Substitutions in a nanobody against a putative SnoaL-like enzyme

The target is a putative SnoaL-like aldol condensation-catalyzing enzyme from Actinomycetes: MTGTDPTQDDQAKRNTEIVLTAMRELFGQKDLTAIDRYWAEPYVQHSPQMPNGLSTLRSVVPGLEGFSWEPQRTAAQGDLVFRHSIVHGWAPNPVAIVDIFRLENGRIVEHWDVVQDIVAADASANGNPMV

The starting nanobody, numbered sequentially along its chain, is: EVQLQASGGGLVQPGGSLRLSCAASGISVIDFSNSWYRQAPGKQREVVATIMVNGITIYQDSVEGRFTISRDMAKNTVYLQMNSLKPEDTAVYFCNAMKYAGPSISYWGQGTQVTVSS

Computed backbone of the complex, before any changes:
Amino acid sequence: MTGTDPTQDDQAKRNTEIVLTAMRELFGQKDLTAIDRYWAEPYVQHSPQMPNGLSTLRSVVPGLEGFSWEPQRTAAQGDLVFRHSIVHGWAPNPVAIVDIFRLENGRIVEHWDVVQDIVAADASANGNPMV
Amino acid sequence: EVQLQASGGGLVQPGGSLRLSCAASGISVIDFSNSWYRQAPGKQREVVATIMVNGITIYQDSVEGRFTISRDMAKNTVYLQMNSLKPEDTAVYFCNAMKYAGPSISYWGQGTQVTVSS
């Protein structure tokens, strides 16, 4: 039932898999060659901490110590992929991050994020984890 | 109450060195990403070096290998060591402290002039 025209579900699924694979290879495995496979210039960055361009990824990744991320939820709409994660080793305390990626031709070309310090469940009014 | 005091600018010959200092009060530099920006006359302000909260350093391509950003926690001060200076490095240099987690906040120091000429 996939032959009549492309669907947003198929593109969204493929783009989500690309993003998760790219992040696993680059940040999880520290494989800088993943940048050449899954990203493309011009790379537009909206996180205030990071300049535009892929050279920053090449600088940042080797220096990460104790870095880990655990994707909790993903969503996709059109050419955008959203990833909601707990991240360690990015800031002194664990953070919740929503990353938003835009893809063109199967390559990541644009990024936004929202970053929030994590409040532990036992310090939360509802007792639930933030992520 | 929060103040970033930039200093260490001056006149230097090409190939020379300067060290800029940004002394902070009212905040602890370890809680922030700290950056040095520069602005030449008629140009937009641009970031030249950043030391992130996690200690990772990022440099503009034109200064990489020549400039080094660092922090001294005991003095609550951020430094920019500038070596092999070129006339193109002539600018007013500003230090910045930014926290991007929860409420975002950014503080700026006043500028310090760096002039590289013979």

All structures and binding outcomes here are computer predictions, not measurements.

In the starting binder, I58 of CDR2 rests on the target's helical T56 and V60, while A101 of CDR3 grazes target V115 and D117. What does I58->T + A101->Y do? Predicted binding is weaker, and the starting design stays. The variant has no reliable pose, so contacts cannot show whether the polar threonine or the bulky tyrosine is responsible.

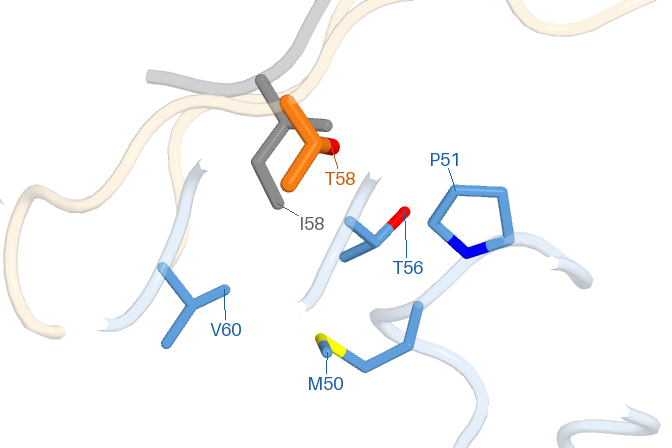
I58->T beside target M50, P51, T56 and V60, with the old side chain gray, the new one orange and target residues blue. Throughout, dashed lines are the polar contacts of just the one model drawn; some don't hold up in repeat predictions, and the text doesn't count them.

Binder N54 in CDR2 hydrogen-bonds to the backbone of target W90, and I58 lies against the target helix. How does N54->I + I58->V fare? Predicted binding is much stronger, making this the best design so far. I54 packs on target loop residues W90 and A91, V58 moves onto target M50 and P51, and binder T50 gains a hydrogen bond to the target's Q49 backbone. Nonpolar contact with both loops probably suits this surface, though neither substitution can be credited alone.

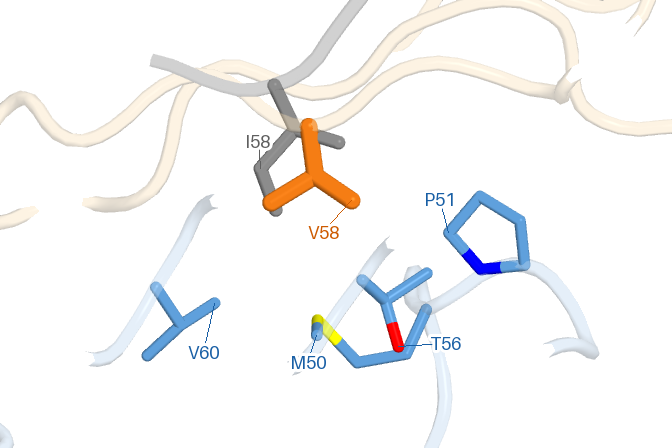
I58->V with target M50, P51, T56 and V60.

In the binder's CDR3, Y100 now touches target A91 and P92, and G102 shares a backbone hydrogen bond with target V115. What follows from Y100->R + G102->L? The pair is predicted to be neutral and is not kept. R100 forms a salt bridge with target D113 and a hydrogen bond to S47, while L102 meets target Q116. These gains may merely offset the lost backbone bond and the lost packing of binder A101.

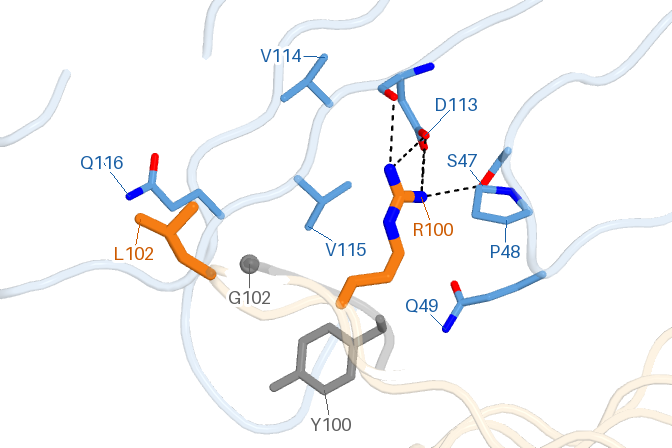
Y100->R + G102->L with target S47, Q49, D113, V115 and Q116.

Binder S33 in CDR1 sits against target Q49, and I56 in CDR2 covers target V60, G63 and L64. What is the effect of S33->Q + I56->G? It is predicted to weaken binding greatly and is dropped. No dependable pose emerges. Glycine has no side chain to cover that hydrophobic patch, a plausible cause, although the longer glutamine may contribute.

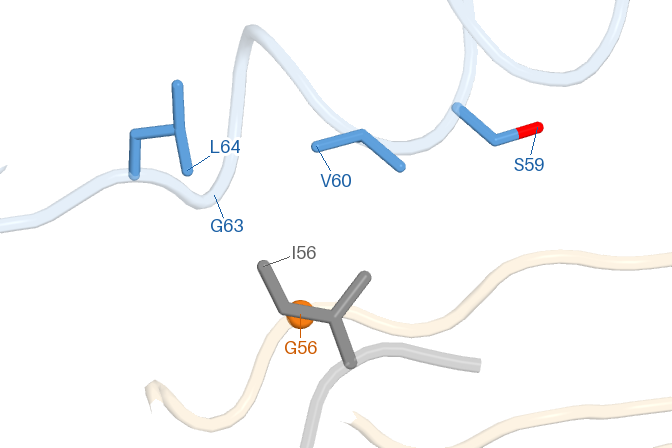
I56->G with target S59, V60, G63 and L64.

Binder T50 hydrogen-bonds to the target's Q49 backbone, V53 touches target P92, and M98 lies on target P48 and Q49. How does T50->L + V53->Y + M98->N compare? Predicted binding is far weaker, so the variant is set aside. Y53 reaches target A91 as well as P92, but L50 lacks the hydrogen bond and N98 only skims target P48. Binder I54 also leaves target W90 and A91, suggesting that the hold on both loops suffers.

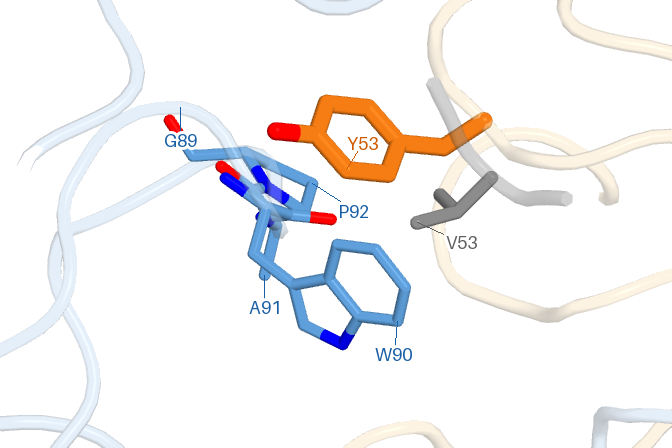
V53->Y with target G89, W90, A91 and P92.

Binder S33 contacts target Q49, Y59 brushes target P51 and S55, and Y100 leans on target A91 and P92. What comes of S33->K + Y59->I + Y100->D? The combination is predicted to be very harmful and is discarded. K33 adds a backbone hydrogen bond to target Q49 and I59 stays peripheral, but D100 hardly reaches target V115. Losing the ring's packing and bringing a negative charge toward a strand bearing aspartates may both count against it.

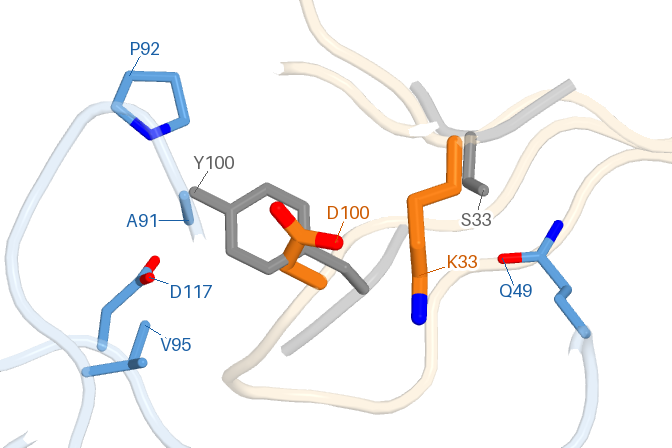
Y100->D + S33->K with target Q49, A91, P92, V95 and D117.

With binder S33 on target Q49 and I54 on target W90 and A91, what does S33->H + I54->F bring? Predicted binding is weaker, and neither substitution is retained. H33 still touches target Q49, while F54 keeps target W90 but trades A91 for L64. The ring may fit this loop less well than isoleucine, though the histidine could be the cause instead.

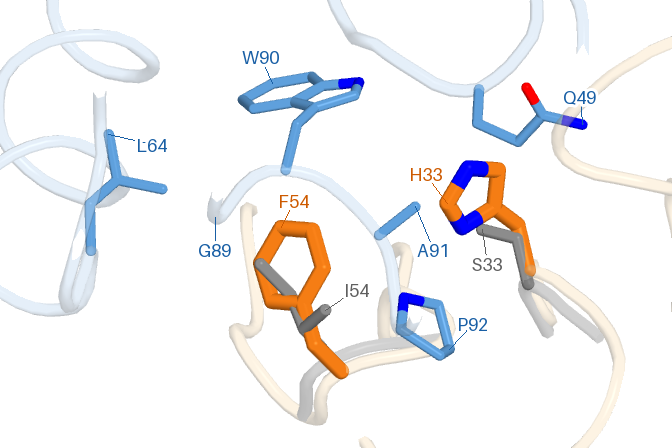
I54->F + S33->H with target Q49, L64, W90 and A91.

Binder S33 rests on target Q49, and M52 in CDR2 rests on target W90. How does S33->N + M52->F turn out? This pair is predicted to strengthen binding and becomes the best design so far. N33 hydrogen-bonds to target Q49 through both backbone and side chain, and F52 spans target M50 and W90. An amide is a natural partner for glutamine, and a phenyl ring suits methionine and tryptophan, so either or both may help.

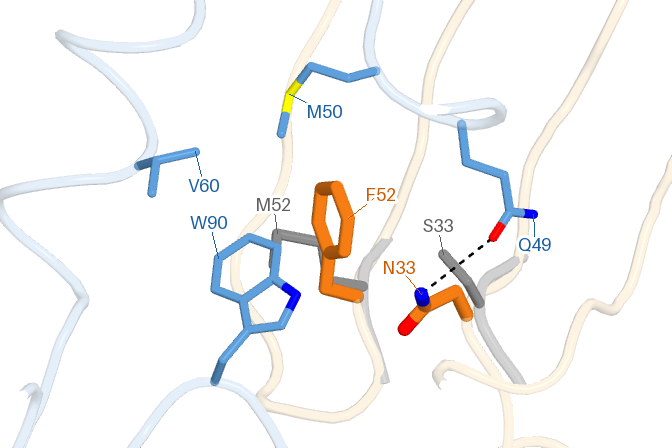
M52->F + S33->N with target Q49, M50, V60 and W90.

Binder S35 lies at the edge of target Q49, while F52 bridges target M50 and W90. What happens with S35->A + F52->S? Predicted binding is much weaker, and the change is rejected. A35 remains marginal, S52 has no lasting target contact, and binder N33 loses its hydrogen bonds to target Q49. Removing the ring probably leaves a hydrophobic gap and loosens the polar contacts nearby.

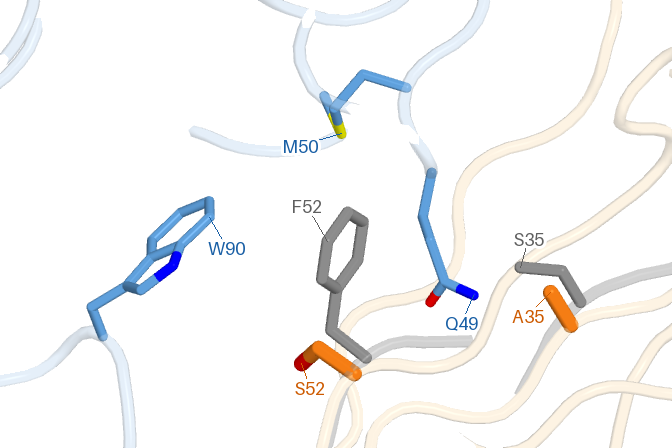
F52->S + S35->A with target Q49, M50 and W90.

Binder S35 only brushes target Q49, and I56 sits on target V60, G63 and L64. What does S35->R + I56->A do? It is predicted to be strongly deleterious and is not adopted. R35 bonds to the target's Q49 backbone, but binder N33 and Y37 lose hydrogen bonds to that loop, and A56 retains only target V60. Together with the earlier glycine variant, this suggests that position 56 needs hydrophobic bulk, though arginine may also crowd the loop.

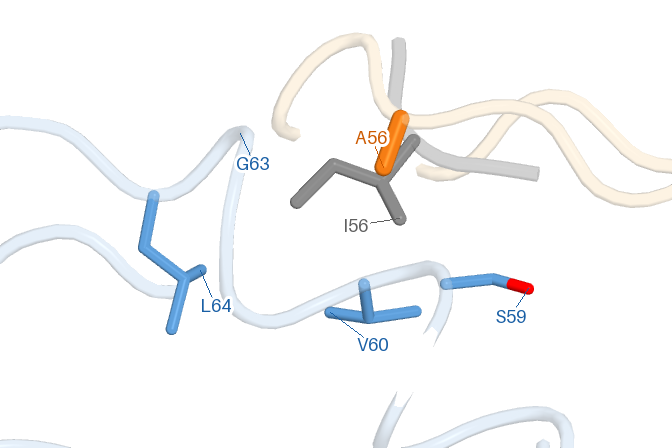
I56->A with target S59, V60, G63 and L64.

Binder F32 has no stable target contact, V53 touches target A91 and P92, and A101 lies along the target strand from V115 to D117. How does F32->A + V53->E + A101->G fare? Predicted binding is stronger, and this is now the best design so far. A32 stays out of contact, E53 keeps target P92, and G101 forms a backbone hydrogen bond with target D117, while binder G102 loses its bond to V115. Binder Y100 settles against target W90 and V115, hydrogen-bonding to W90. Glycine may let CDR3 reseat itself, but its share of the gain is not isolated.

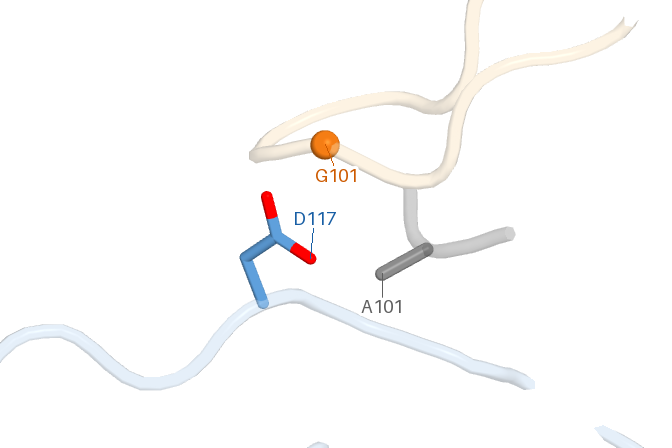
A101->G near target D117, with the old binder laid onto the new pose.

Binder F52 contacts target M50 and W90, V58 contacts target M50, P51 and T56, and G101 pairs with the target's D117 backbone. What follows from F52->W + V58->I + G101->P? Predicted binding is far weaker, so the variant is left behind. W52 and I58 both reach target V60, but P101, which has no backbone NH, loses the bond to target D117. Binder N33, S35 and Y37 also lose hydrogen bonds to target Q49 and P48, perhaps because the larger side chains displace that part of the interface.

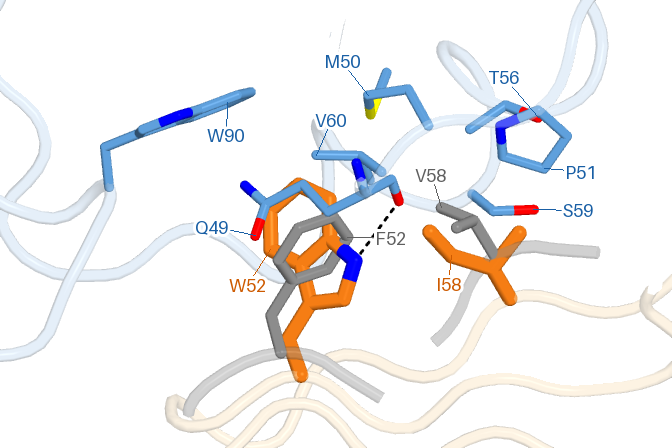
V58->I + F52->W with target Q49, M50, P51, T56, V60 and W90.

Binder F52 lies across target M50 and W90, and T57 just grazes target S59. What is the effect of F52->L + T57->H? The pair is predicted to weaken binding and is not carried forward. L52 holds target W90 but not M50, and binder N33 loses its backbone bond to target Q49. Since H57 stays peripheral, leucine's shorter reach is the likelier explanation.

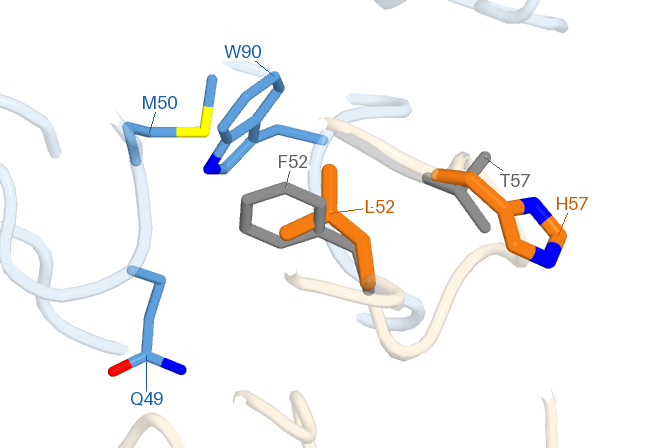
F52->L + T57->H with target Q49, M50 and W90.

Binder F52 and V58 both touch target M50, with F52 also on target W90 and V58 on P51 and T56. How does F52->Y + V58->G compare? It is predicted to be highly harmful and is dropped. Y52 bonds to the target's Q49 backbone but leaves M50, and G58 makes only faint contacts. Binder T57 and Y59 gain backbone bonds to the target helix, while G101 loses its bond to target D117. The new polar contacts apparently do not make up for these losses.

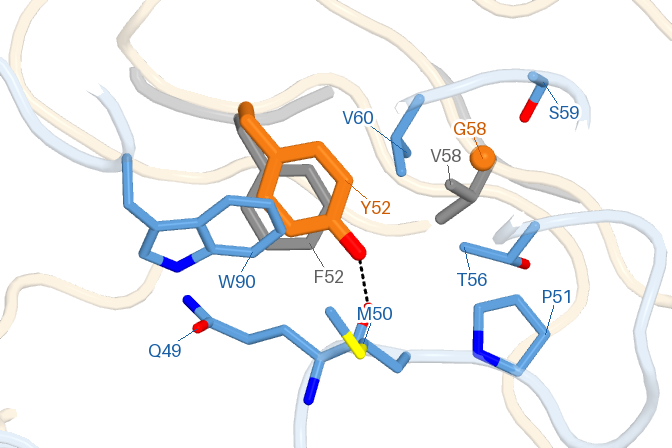
F52->Y + V58->G with target Q49, M50, P51, T56 and W90.

Given binder F52 on target M50 and W90, and T57 at the fringe of target S59, what comes of F52->Y + T57->I? Predicted binding is much weaker, and the best design so far stands. I57 makes no persistent contact. Y52 keeps the packing and bonds to the target's Q49 backbone, but binder N33, S35 and Y37 lose hydrogen bonds to that loop. Both tyrosine variants fare poorly, which suggests that the hydroxyl disturbs the fit here.

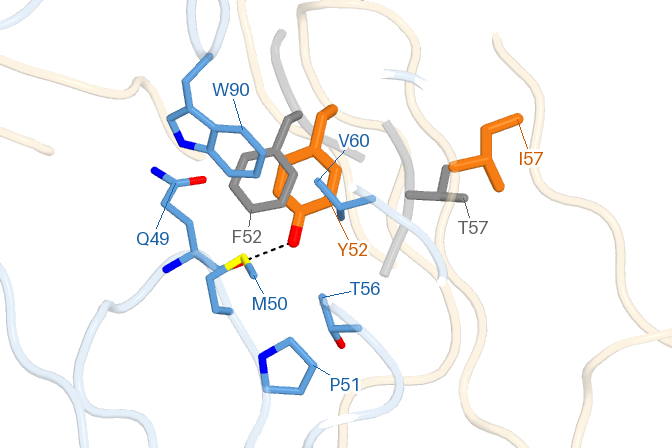
F52->Y + T57->I with target Q49, M50, V60 and W90.

Binder N34 skims target Q49 and S104 skims target V115, while Y100 hydrogen-bonds to target W90 and packs on W90, A91 and V115. What does N34->E + Y100->I + S104->P do? It is predicted to be deleterious and is not kept. E34 remains marginal, P104 falls out of contact, and I100 touches only target W90. Isoleucine probably lacks the reach and hydrogen bonding that let tyrosine link the loop to the strand.

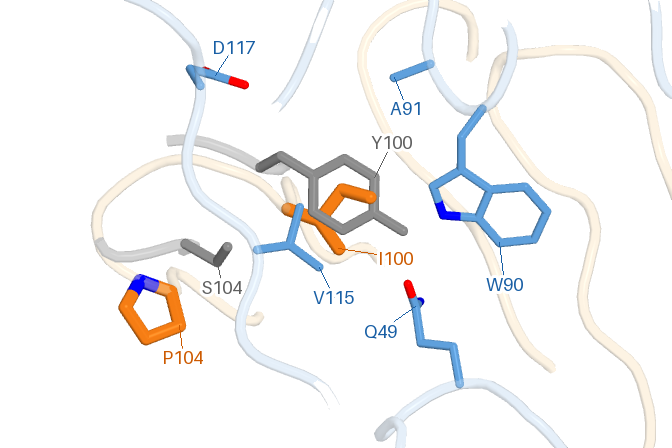
Y100->I + S104->P with target W90, A91, V115 and D117.

Binder T50 bonds to the target's Q49 backbone, Y100 joins target W90, A91 and V115, and S104 brushes target V115. How does T50->D + Y100->H + S104->T turn out? Predicted binding is far weaker, and the variant is discarded. D50 loses the hydrogen bond, H100 keeps only target V115, and T104 makes no regular contact. Binder N33 and Y37 also lose bonds to target Q49 and P48, so the cost probably comes from loosening both loops.

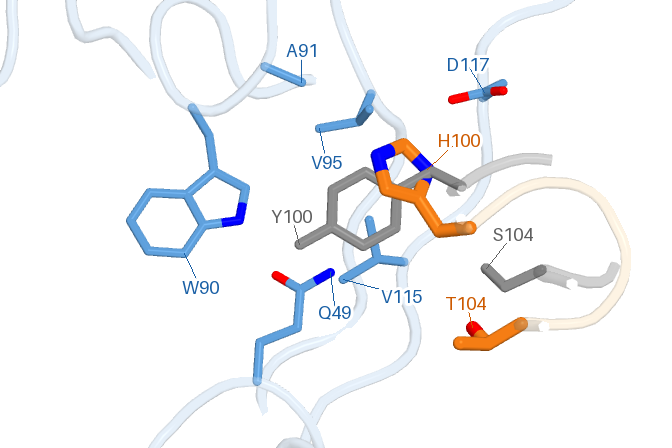
Y100->H + S104->T with target Q49, W90, A91 and V115.

The best design overall carries F32->A + S33->N + M52->F + V53->E + N54->I + I58->V + A101->G. Its predicted binding is much stronger than the starting design's, and its interface is modelled with confidence.

Its sequence is: EVQLQASGGGLVQPGGSLRLSCAASGISVIDANNSWYRQAPGKQREVVATIFEIGITVYQDSVEGRFTISRDMAKNTVYLQMNSLKPEDTAVYFCNAMKYGGPSISYWGQGTQVTVSS

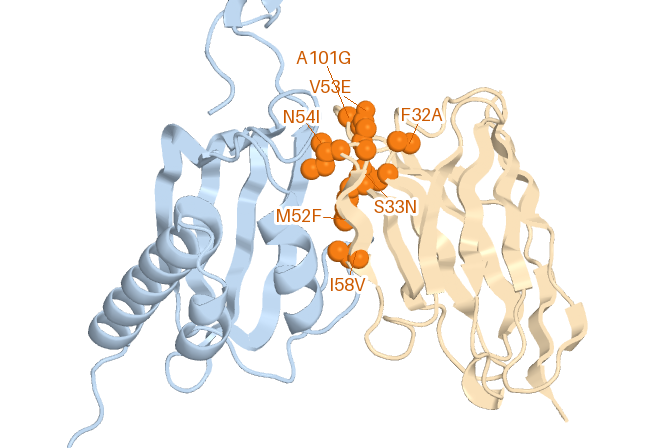
The whole final complex, with the target pale blue, the binder pale orange and side chains that differ from the start as orange spheres.

The predictions favor a binder that surrounds target Q49 and the P48 backbone with hydrogen bonds, supplied here by N33, S35, Y37, T50 and N96, with M98 packing alongside. Beside this polar cluster, they favor hydrophobic side chains of well-matched size: phenylalanine at binder 52 across target M50 and W90, isoleucine at 54 on target W90 and A91, isoleucine at 56 on target V60, G63 and L64, and valine at 58 on target M50, P51 and T56. In CDR3, they favor tyrosine at 100 linking target W90 to V115, although an arginine variant is predicted to be neutral in an earlier design, and glycine at 101 against the target's D117 backbone.

The predictions disfavor variants that shrink binder 56, put glycine at 58, replace T50 or F52, place aspartate, isoleucine or histidine at 100, or gain a contact at the expense of the hydrogen bonds around target Q49. Because every variant combines substitutions, these preferences for individual positions remain inferences.